# Editing a nanobody against a bacterial antitoxin

A lone arginine stood out in the loops of the site studied on this bacterial antitoxin, with a long side chain that offered both a positive charge and a surface to rest against. The binder was a nanobody (VHH) of 124 residues. Every complex structure was predicted, and each edit's effect on binding was computed from the modelled interface rather than measured.

Target sequence: MNERITIDANICHGKPVIKGTRVLVANILSALGSGDSIEEILNDYPNITREDIFAAIKFGGQLSRFEELPYEEKVL

Starting nanobody: QVQLVESGGGLVQPGGSLRLSCAASGFTFRKHSMNWVRQPPGKGLEWVSGIYAFGFYTVYADSVEGRFTIIRDNDKKMVYLQMTSLKTEDTAVYYCAKDNGYSSSDDLDALDHEGQGTQVTVSS

A model of the two together, with the target as the first chain:
């Protein structure tokens, strides 16, 4: 579990956010994917840290691996 | 510097449809949530709908869900509100609002509405 990420139904309708904020993990990843630098993101979201941005990246990487788990291991 | 210009309001009959538009300038549009709020006659502001930054997610007040659709066009810096099945209680001045923080919010205190609004009147 990523301790810098919160999923809470009462915060941004349960979408993953940086803990203690309403900054979406999806917004961080989309900004990076659009070519924004880490410094530009820190300027846009002054309530998060560089470590929070890396946590968002790690979270996205972890999600992308879940679809690769063998289906047979989860049956029964 | 920040400008939000609403348009597309008018007089319609109950059950009718309207499409509201909001032209935005003076900020990095794709990075902010955009919202519609409304002010019914003699009442305070009421949040209607929001679309998160980059356009991934939409949210609606219970009273409009299923009837209204929020849309954004990041290239044109436009937000739209497609309204259908309009009711007399939808009568209000509608305002486009951007978040005053850095993430999406349906909290009125977290939204800036800077335009004049556009009047929607639903009447027989």
């Amino acid at each position: 579990m990523n301790e810098r990420i919160t999923i809470d139904a009462n915060i941004c309708h349960g979408k993953p956010v940086i803990k203690g904020t309403r900054v979406l993990v999806a917004n961080i990843l989309s900004a990076l994917g659009s070519g924004d630098s880490i410094e530009e993101i820190l300027n846009d979201y002054p309530n998060i840290t560089r470590e929070d941005i890396f946590a968002a990246i790690k979270f996205g990487g972890q999600l992308s691996r879940f679809e690769e788990l063998p289906y047979e291991e989860k049956v029964l | 510097q920040v400008q939000l210009v609403e348009s597309g309001g008018g007089l319609v009959q109950p059950g009718g449809s309207l499409r509201l538009s909001c032209a935005a300038s003076g900020f990095t549009f794709r990075k902010h949530s955009m919202n519609w709020v409304r002010q019914p006659p003699g009442k305070g502001l009421e949040w209607v709908s929001g679309i998160y930054a980059f356009g991934f997610y939409t949210v609606y007040a219970d009273s409009v869900e299923g009837r209204f659709t929020i849309i954004r066009d990041n290239d044109k810096k436009m937000v739209y509100l497609q309204m259908t099945s309009l009711k007399t209680e939808d009568t209000a001045v509608y305002y486009c609002a951007k978040d005053n923080g850095y993430s999406s919010s349906d909290d009125l205190d977290a939204l800036d509405h800077e335009g004049q609004g556009t009047q929607v009147t639903v009447s027989s």

Residues were numbered sequentially along each chain, without an antibody numbering scheme. All edits were to the nanobody, and each mutant was built on the running best and compared with it.

## Mutant 1: Y102V

Tyr102, in the nanobody's third binding loop (CDR3), became a smaller, branched valine. The starting design could not be placed reliably on the target, so the tyrosine had no assignable partners. The mutant ranked lower and was dropped. Its placement was also uncertain, leaving the decline unexplained.

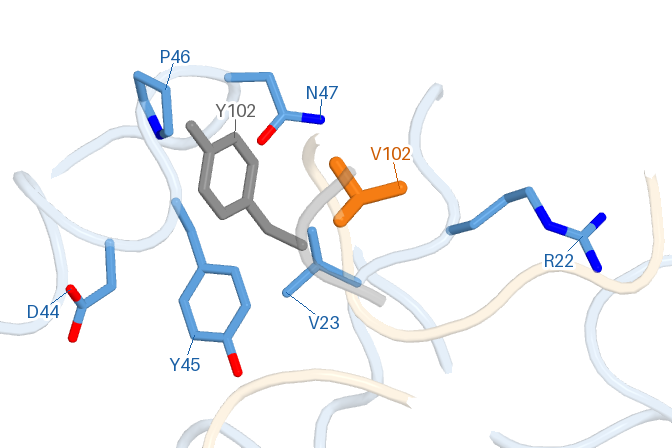
Y102V near target Arg22, Tyr45 and Asn47, with the old side chain in gray, the new one in orange and target residues in blue. Only one of the repeated predictions is pictured each time, with dashes for its possible hydrogen bonds; the text follows the consensus of the predictions, so the two can differ.

## Mutant 2: Y52V + F56I + S103D

Two CDR2 aromatics became aliphatic, and Ser103 in CDR3 became an acid; none had known contacts. This combination ranked below the start. No dependable binding mode emerged, and the effects of the edits could not be separated.

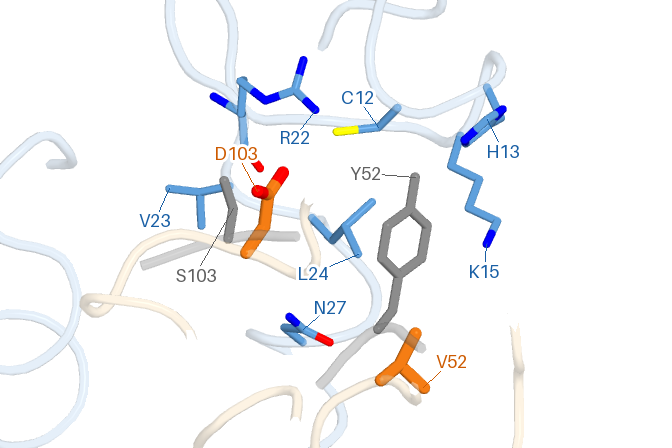
S103D and Y52V with target Cys12, His13, Lys15 and Arg22.

## Mutant 3: Y52F + F54L + Y57R

Within CDR2 of the unplaced starting design, Tyr52 lost its hydroxyl, Phe54 became leucine and Tyr57 became a positive arginine. The result ranked lower, and the start remained the running best. The model again offered no trustworthy contacts to interpret.

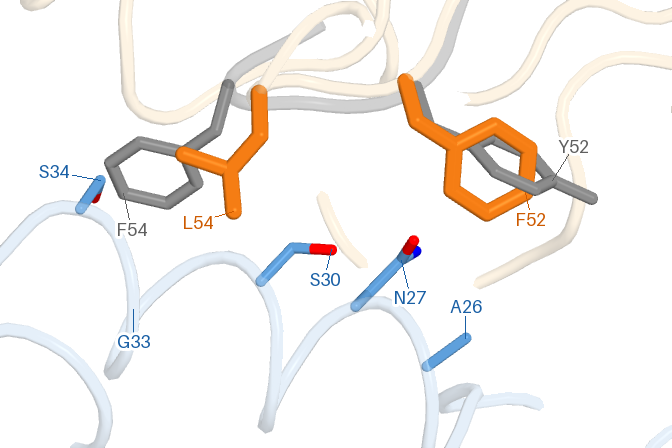
F54L and Y52F near target Ala26, Asn27 and Ser30, with the old binder overlaid on the new pose.

## Mutant 4: K31Y + F56G + Y57D

Lys31 in CDR1 became tyrosine, while in CDR2 Phe56 lost its side chain and Tyr57 became aspartate. None of the old residues had defined partners. The mutant ranked higher and became the running best.

The nanobody now had a credible position. Its Tyr31 nestled among target Ala31, Asp36, Ile41, Asp44 and Tyr45, hydrogen bonding to Asp36 and making a backbone hydrogen bond with Tyr45. Binder Asp57 formed a salt bridge with target Lys15, while Gly56 had no lasting contact. A ring with a polar tip plausibly suited this partly nonpolar, partly acidic patch, though the gain belonged to the edits as a set.

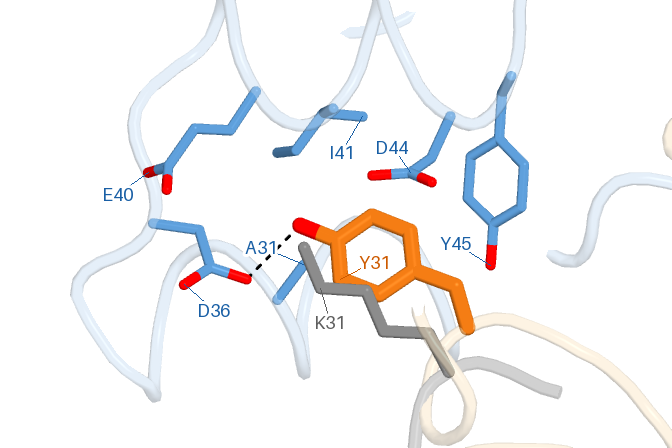
K31Y among target Ala31, Asp36, Ile41, Asp44 and Tyr45.

## Mutant 5: Y31F

This edit removed only the hydroxyl of binder Tyr31, which had bonded to target Asp36 while the ring lay against Ile41 and its neighbours. The mutant ranked far lower and was discarded. It could no longer be docked with confidence, suggesting that the ring needed its hydrogen-bonding tip to anchor CDR1.

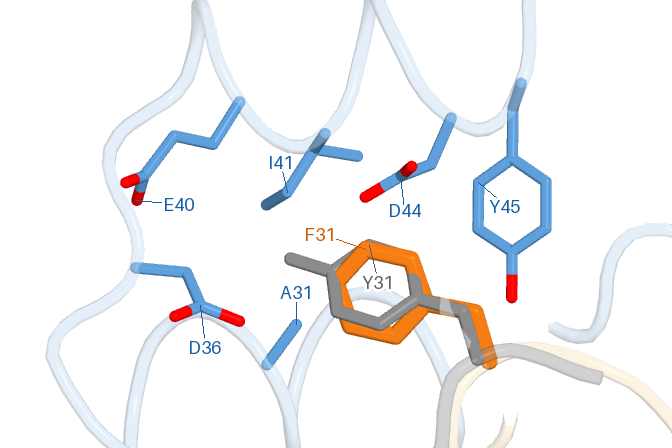
Y31F beside target Asp36, Ile41 and Tyr45.

## Mutant 6: Y102T

Binder Tyr102, which only grazed target Arg22 and Asn47, became threonine. The ranking was essentially unchanged, and the tyrosine stayed. Threonine still brushed Asn47, so the large ring apparently contributed little at this edge of the interface.

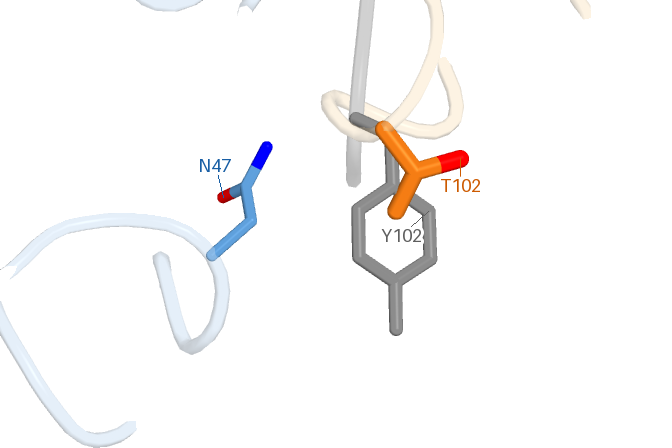
Y102T with target Asn47.

## Mutant 7: Y102R

The same tyrosine, with its faint contacts to target Arg22 and Asn47, became arginine. This mutant ranked about level with the running best and was not kept. The new side chain found no stable partner, although binder Ala110 settled against target Arg22. Position 102 seemed tolerant of quite different chemistry in this binding mode.

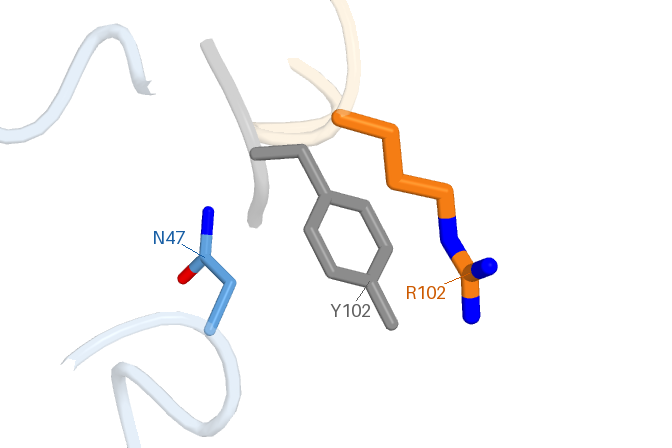
Y102R with target Asn47.

## Mutant 8: R30K + H32F + G55L

In CDR1, Arg30 had formed a salt bridge with target Asp36, and His32 had skimmed target Asp44; Gly55 in CDR2 had no consistent partner. With lysine, phenylalanine and leucine in their places, the design ranked higher, and all three were carried forward.

Lys30 kept the salt bridge, Phe32 rested on target Asp44 and Tyr45, and Leu55 just reached target Ala26 and Ser30. Binder Asp99 also gained a salt bridge with target Arg22. Fuller packing at position 32 and the added charge pair were plausible contributors, but no edit was tested alone.

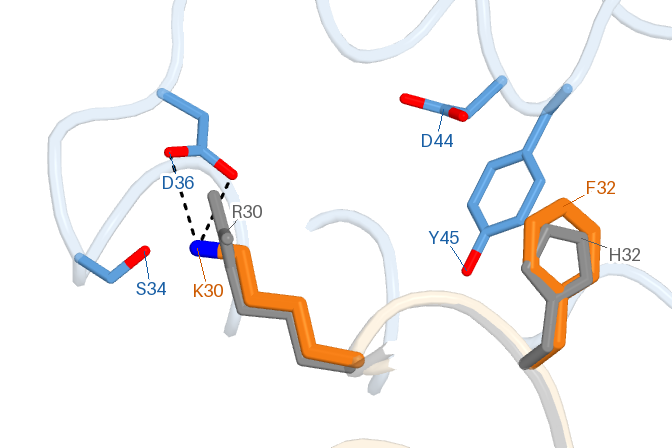
R30K and H32F with target Ser34, Asp36, Asp44 and Tyr45.

## Mutant 9: Y31R + F32V + Y102I

Three binder aromatics were replaced: Tyr31 from the patch around target Asp36 and Ile41, Phe32 from beside Asp44 and Tyr45, and Tyr102, which by now leaned on Asn47. The mutant ranked far below the running best and had no reliable placement. Losing Tyr31 could have been enough, given Y31F, though the other edits may have added to the damage.

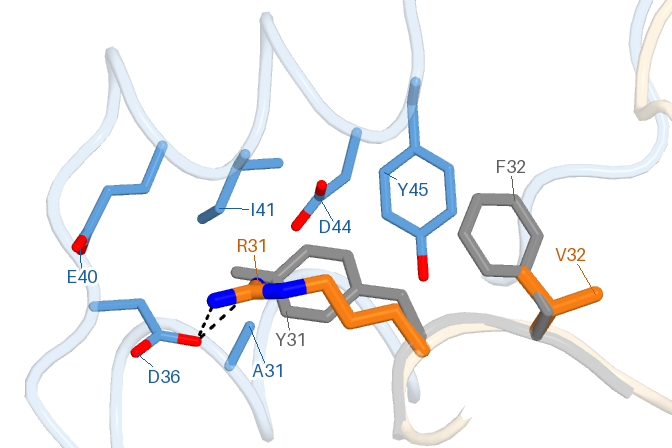
Y31R and F32V near target Asp36, Ile41, Asp44 and Tyr45.

## Mutant 10: F54Y

A hydroxyl was added to binder Phe54, whose ring lay across Asn27, Ser30 and Ala31 of a target helix. The design ranked much lower, so phenylalanine stayed. The predicted complex became uncertain. Perhaps the helix face left no room for the hydroxyl, or buried it without a hydrogen-bond partner.

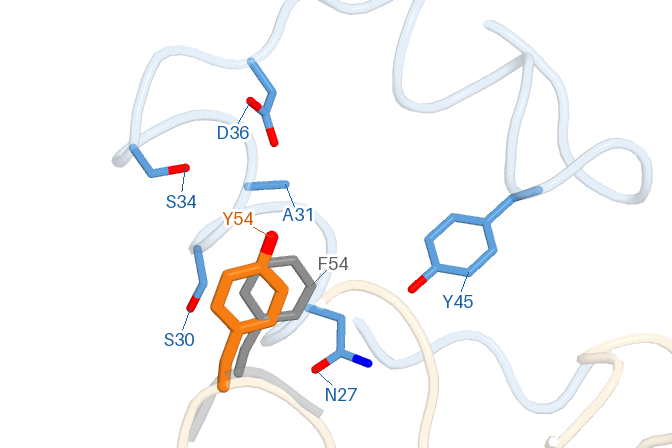
F54Y beside target Asn27, Ser30 and Ala31.

## Mutant 11: K30R

Binder Lys30, paired with target Asp36, reverted to arginine. The reversion ranked higher and became the running best. The salt bridge persisted, binder Asp99 gained packing against target Arg22, and Phe32 eased off target Asp44. Arginine's broad guanidinium group may have engaged the carboxylate better, which suggested that R30K had not driven the gain in mutant 8.

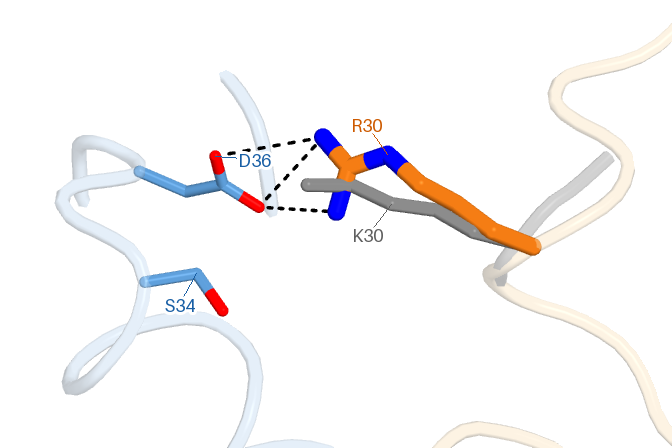
K30R with target Ser34 and Asp36.

## Mutant 12: G101N

Gly101 in CDR3 became asparagine. The glycine had made a main-chain to main-chain hydrogen bond with target Arg22 and a backbone hydrogen bond with Asn47. The ranking hardly moved, and glycine was retained. Asparagine preserved those bonds and reached target Val23, while binder Ser105 gained a backbone hydrogen bond with Arg22. The contacts did not explain why these additions brought no benefit.

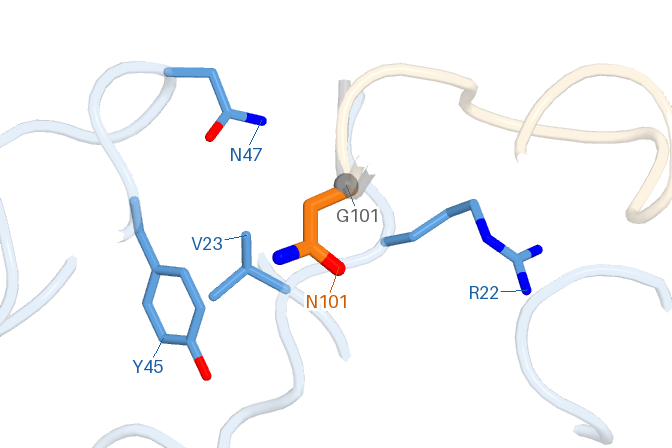
G101N among target Arg22, Val23, Tyr45 and Asn47.

## Mutant 13: S103L

Binder Ser103, in only glancing contact with target Gly20, Thr21 and Arg22, became leucine. This mutant ranked above the running best and replaced it. Leucine fitted against target Ile11, Gly20 and Thr21, although binder Asp99 lost its packing with Arg22. The larger nonpolar side chain probably covered a stretch of target loop that serine was too short to fill.

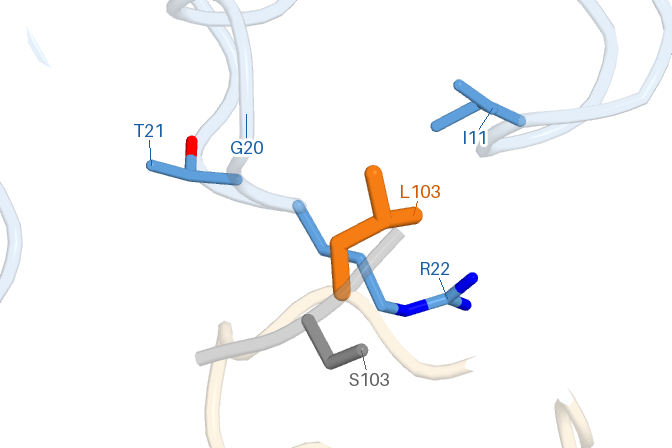
S103L with target Ile11, Gly20, Thr21 and Arg22.

## Mutant 14: L103N

Binder Leu103, seated against target Ile11, Gly20 and Thr21, became asparagine, similar in size but polar. A far lower ranking followed, and leucine stayed. Asn103 merely brushed target Arg22. Elsewhere, binder Tyr52 lost its hydrogen bond to the target Cys12 backbone, and Ala110 parted from Arg22. Position 103 thus seemed to need nonpolar character as well as bulk.

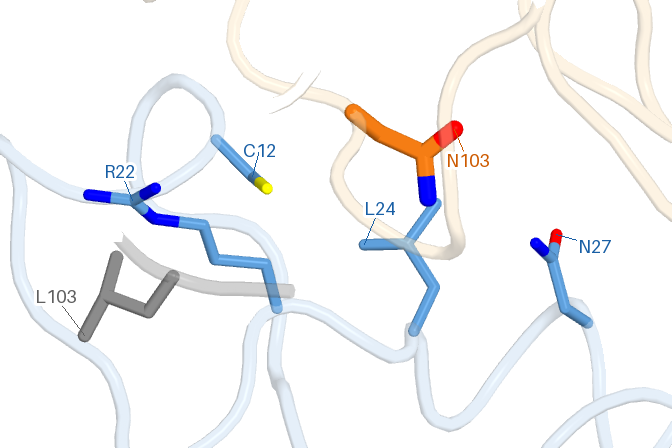
L103N near target Cys12, Arg22 and Leu24, with the old binder overlaid on the new pose.

## Mutant 15: F32Y + Y52F + L55R

Binder Phe32, then touching target Asp44 and Tyr45, gained a hydroxyl. Tyr52 lost its own, having lain against target Cys12, Lys15 and Leu24 with hydrogen bonds to His13 and the Cys12 backbone. Leu55, at the fringe of target Ala26 and Ser30, became arginine.

The mutant ranked far lower and was set aside. No convincing complex was predicted. Removing the Tyr52 hydrogen bonds was a likely cause, but crowding at position 32 or the new charge at 55 could not be excluded.

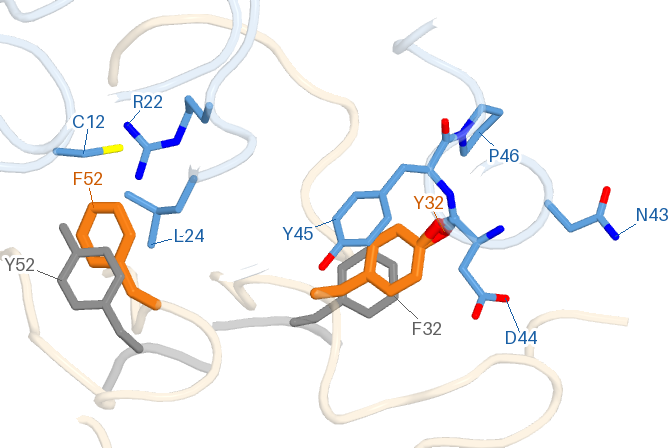
Y52F and F32Y with target Cys12, Leu24, Asp44 and Tyr45.

## Mutant 16: Y52H

Binder Tyr52, hydrogen bonded to target His13 and the Cys12 backbone, was changed alone to histidine. This ranked far below the running best. His52 still met target Lys15 and Leu24, but the hydrogen bonds were gone, and binder Asp57 lost its packing against Lys15. The shorter ring probably could not reach the loop that the tyrosine hydroxyl had held.

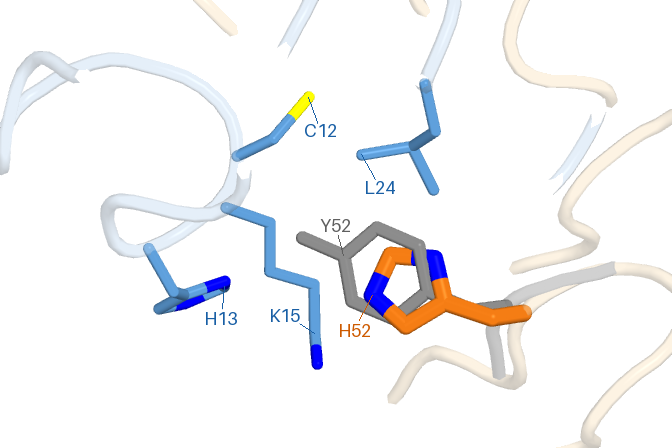
Y52H among target Cys12, His13, Lys15 and Leu24.

## Mutant 17: Y31K + Y52H + G101A

Lysine replaced binder Tyr31 at the target's Asp36 patch, histidine replaced Tyr52 at the Cys12 loop, and alanine replaced Gly101 beside Arg22 and Asn47. The combination ranked much lower and was dropped. Its position on the target was unresolved, consistent with the earlier cost of changing either tyrosine. The alanine's own effect remained unknown.

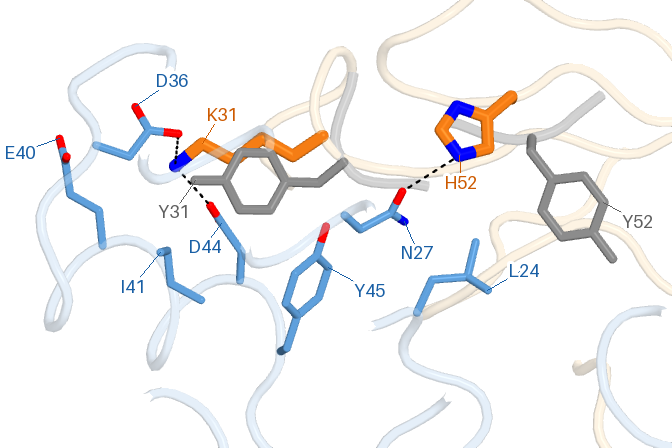
Y31K and Y52H with target Leu24, Asp36, Ile41 and Tyr45.

## Mutant 18: G101N

Binder Gly101, still linked by backbone hydrogen bonds to target Arg22 and Asn47, became asparagine in a design that now carried Leu103. The mutant ranked higher and became the running best.

Asn101 kept those bonds and added contact with target Val23, while binder Phe32 drew away from target Tyr45. Only Leu103 distinguished this design from mutant 12, so the leucine may have positioned CDR3 to profit from the asparagine. The contacts of Asn101 were the same in both and did not account for the difference.

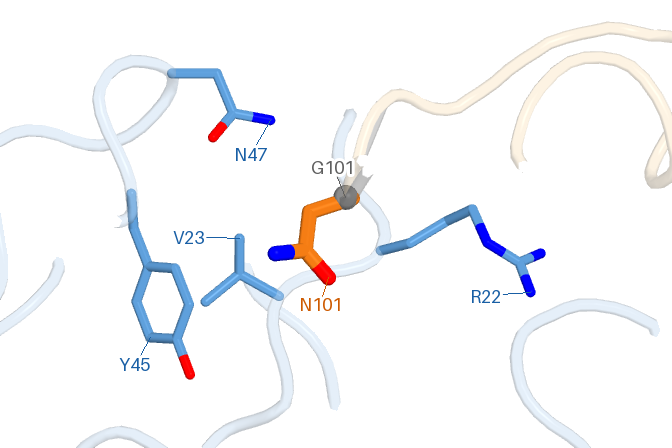
G101N beside target Arg22, Val23, Tyr45 and Asn47.

## The resulting design

Mutant 18 was the best overall. It ranked far higher than the start, had a confidently predicted interface and carried K31Y + H32F + G55L + F56G + Y57D + G101N + S103L.

Final nanobody: QVQLVESGGGLVQPGGSLRLSCAASGFTFRYFSMNWVRQPPGKGLEWVSGIYAFLGDTVYADSVEGRFTIIRDNDKKMVYLQMTSLKTEDTAVYYCAKDNNYLSSDDLDALDHEGQGTQVTVSS

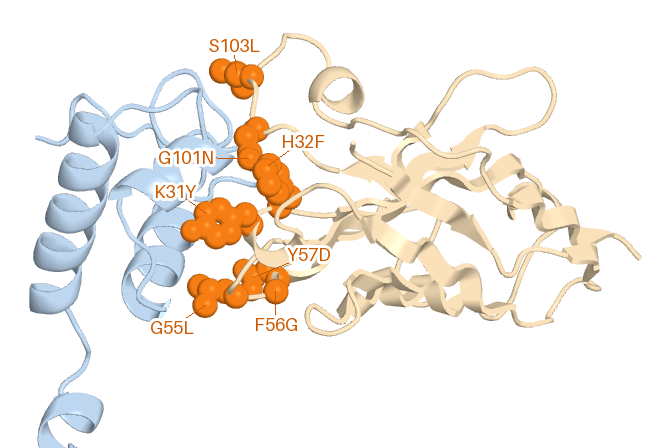
The whole final complex, with the target in pale blue, the binder in pale orange and side chains that differ from the start as orange spheres.

## What the target wanted from a binder

The predictions favored tyrosines at binder positions 31 and 52, each combining ring packing with hydrogen bonds: Tyr31 at the target's Asp36 patch, and Tyr52 at its Cys12 and His13 loop. They also favored nonpolar side chains at 54 and 103, with phenylalanine on the target helix bearing Asn27 and leucine beside target Ile11.

Complementary charges surrounded these anchors. Binder Arg30 was preferred to lysine opposite target Asp36. Binder Asp57 paired with target Lys15, and binder Asp99 and Asp107 with target Arg22, though these acids were never tested singly. Binder Thr28 and Phe32 met target Asp44, and Asn101 helped only once Leu103 was present. Position 102 tolerated threonine or arginine after the binding mode had formed.

The predictions argued against removing the hydroxyl at 31, shortening the side chain at 52, adding a hydroxyl at 54 or making 103 polar. They favored hydroxyls where the target offered a hydrogen-bond partner within reach, and plain hydrocarbon where the contact rested on close packing.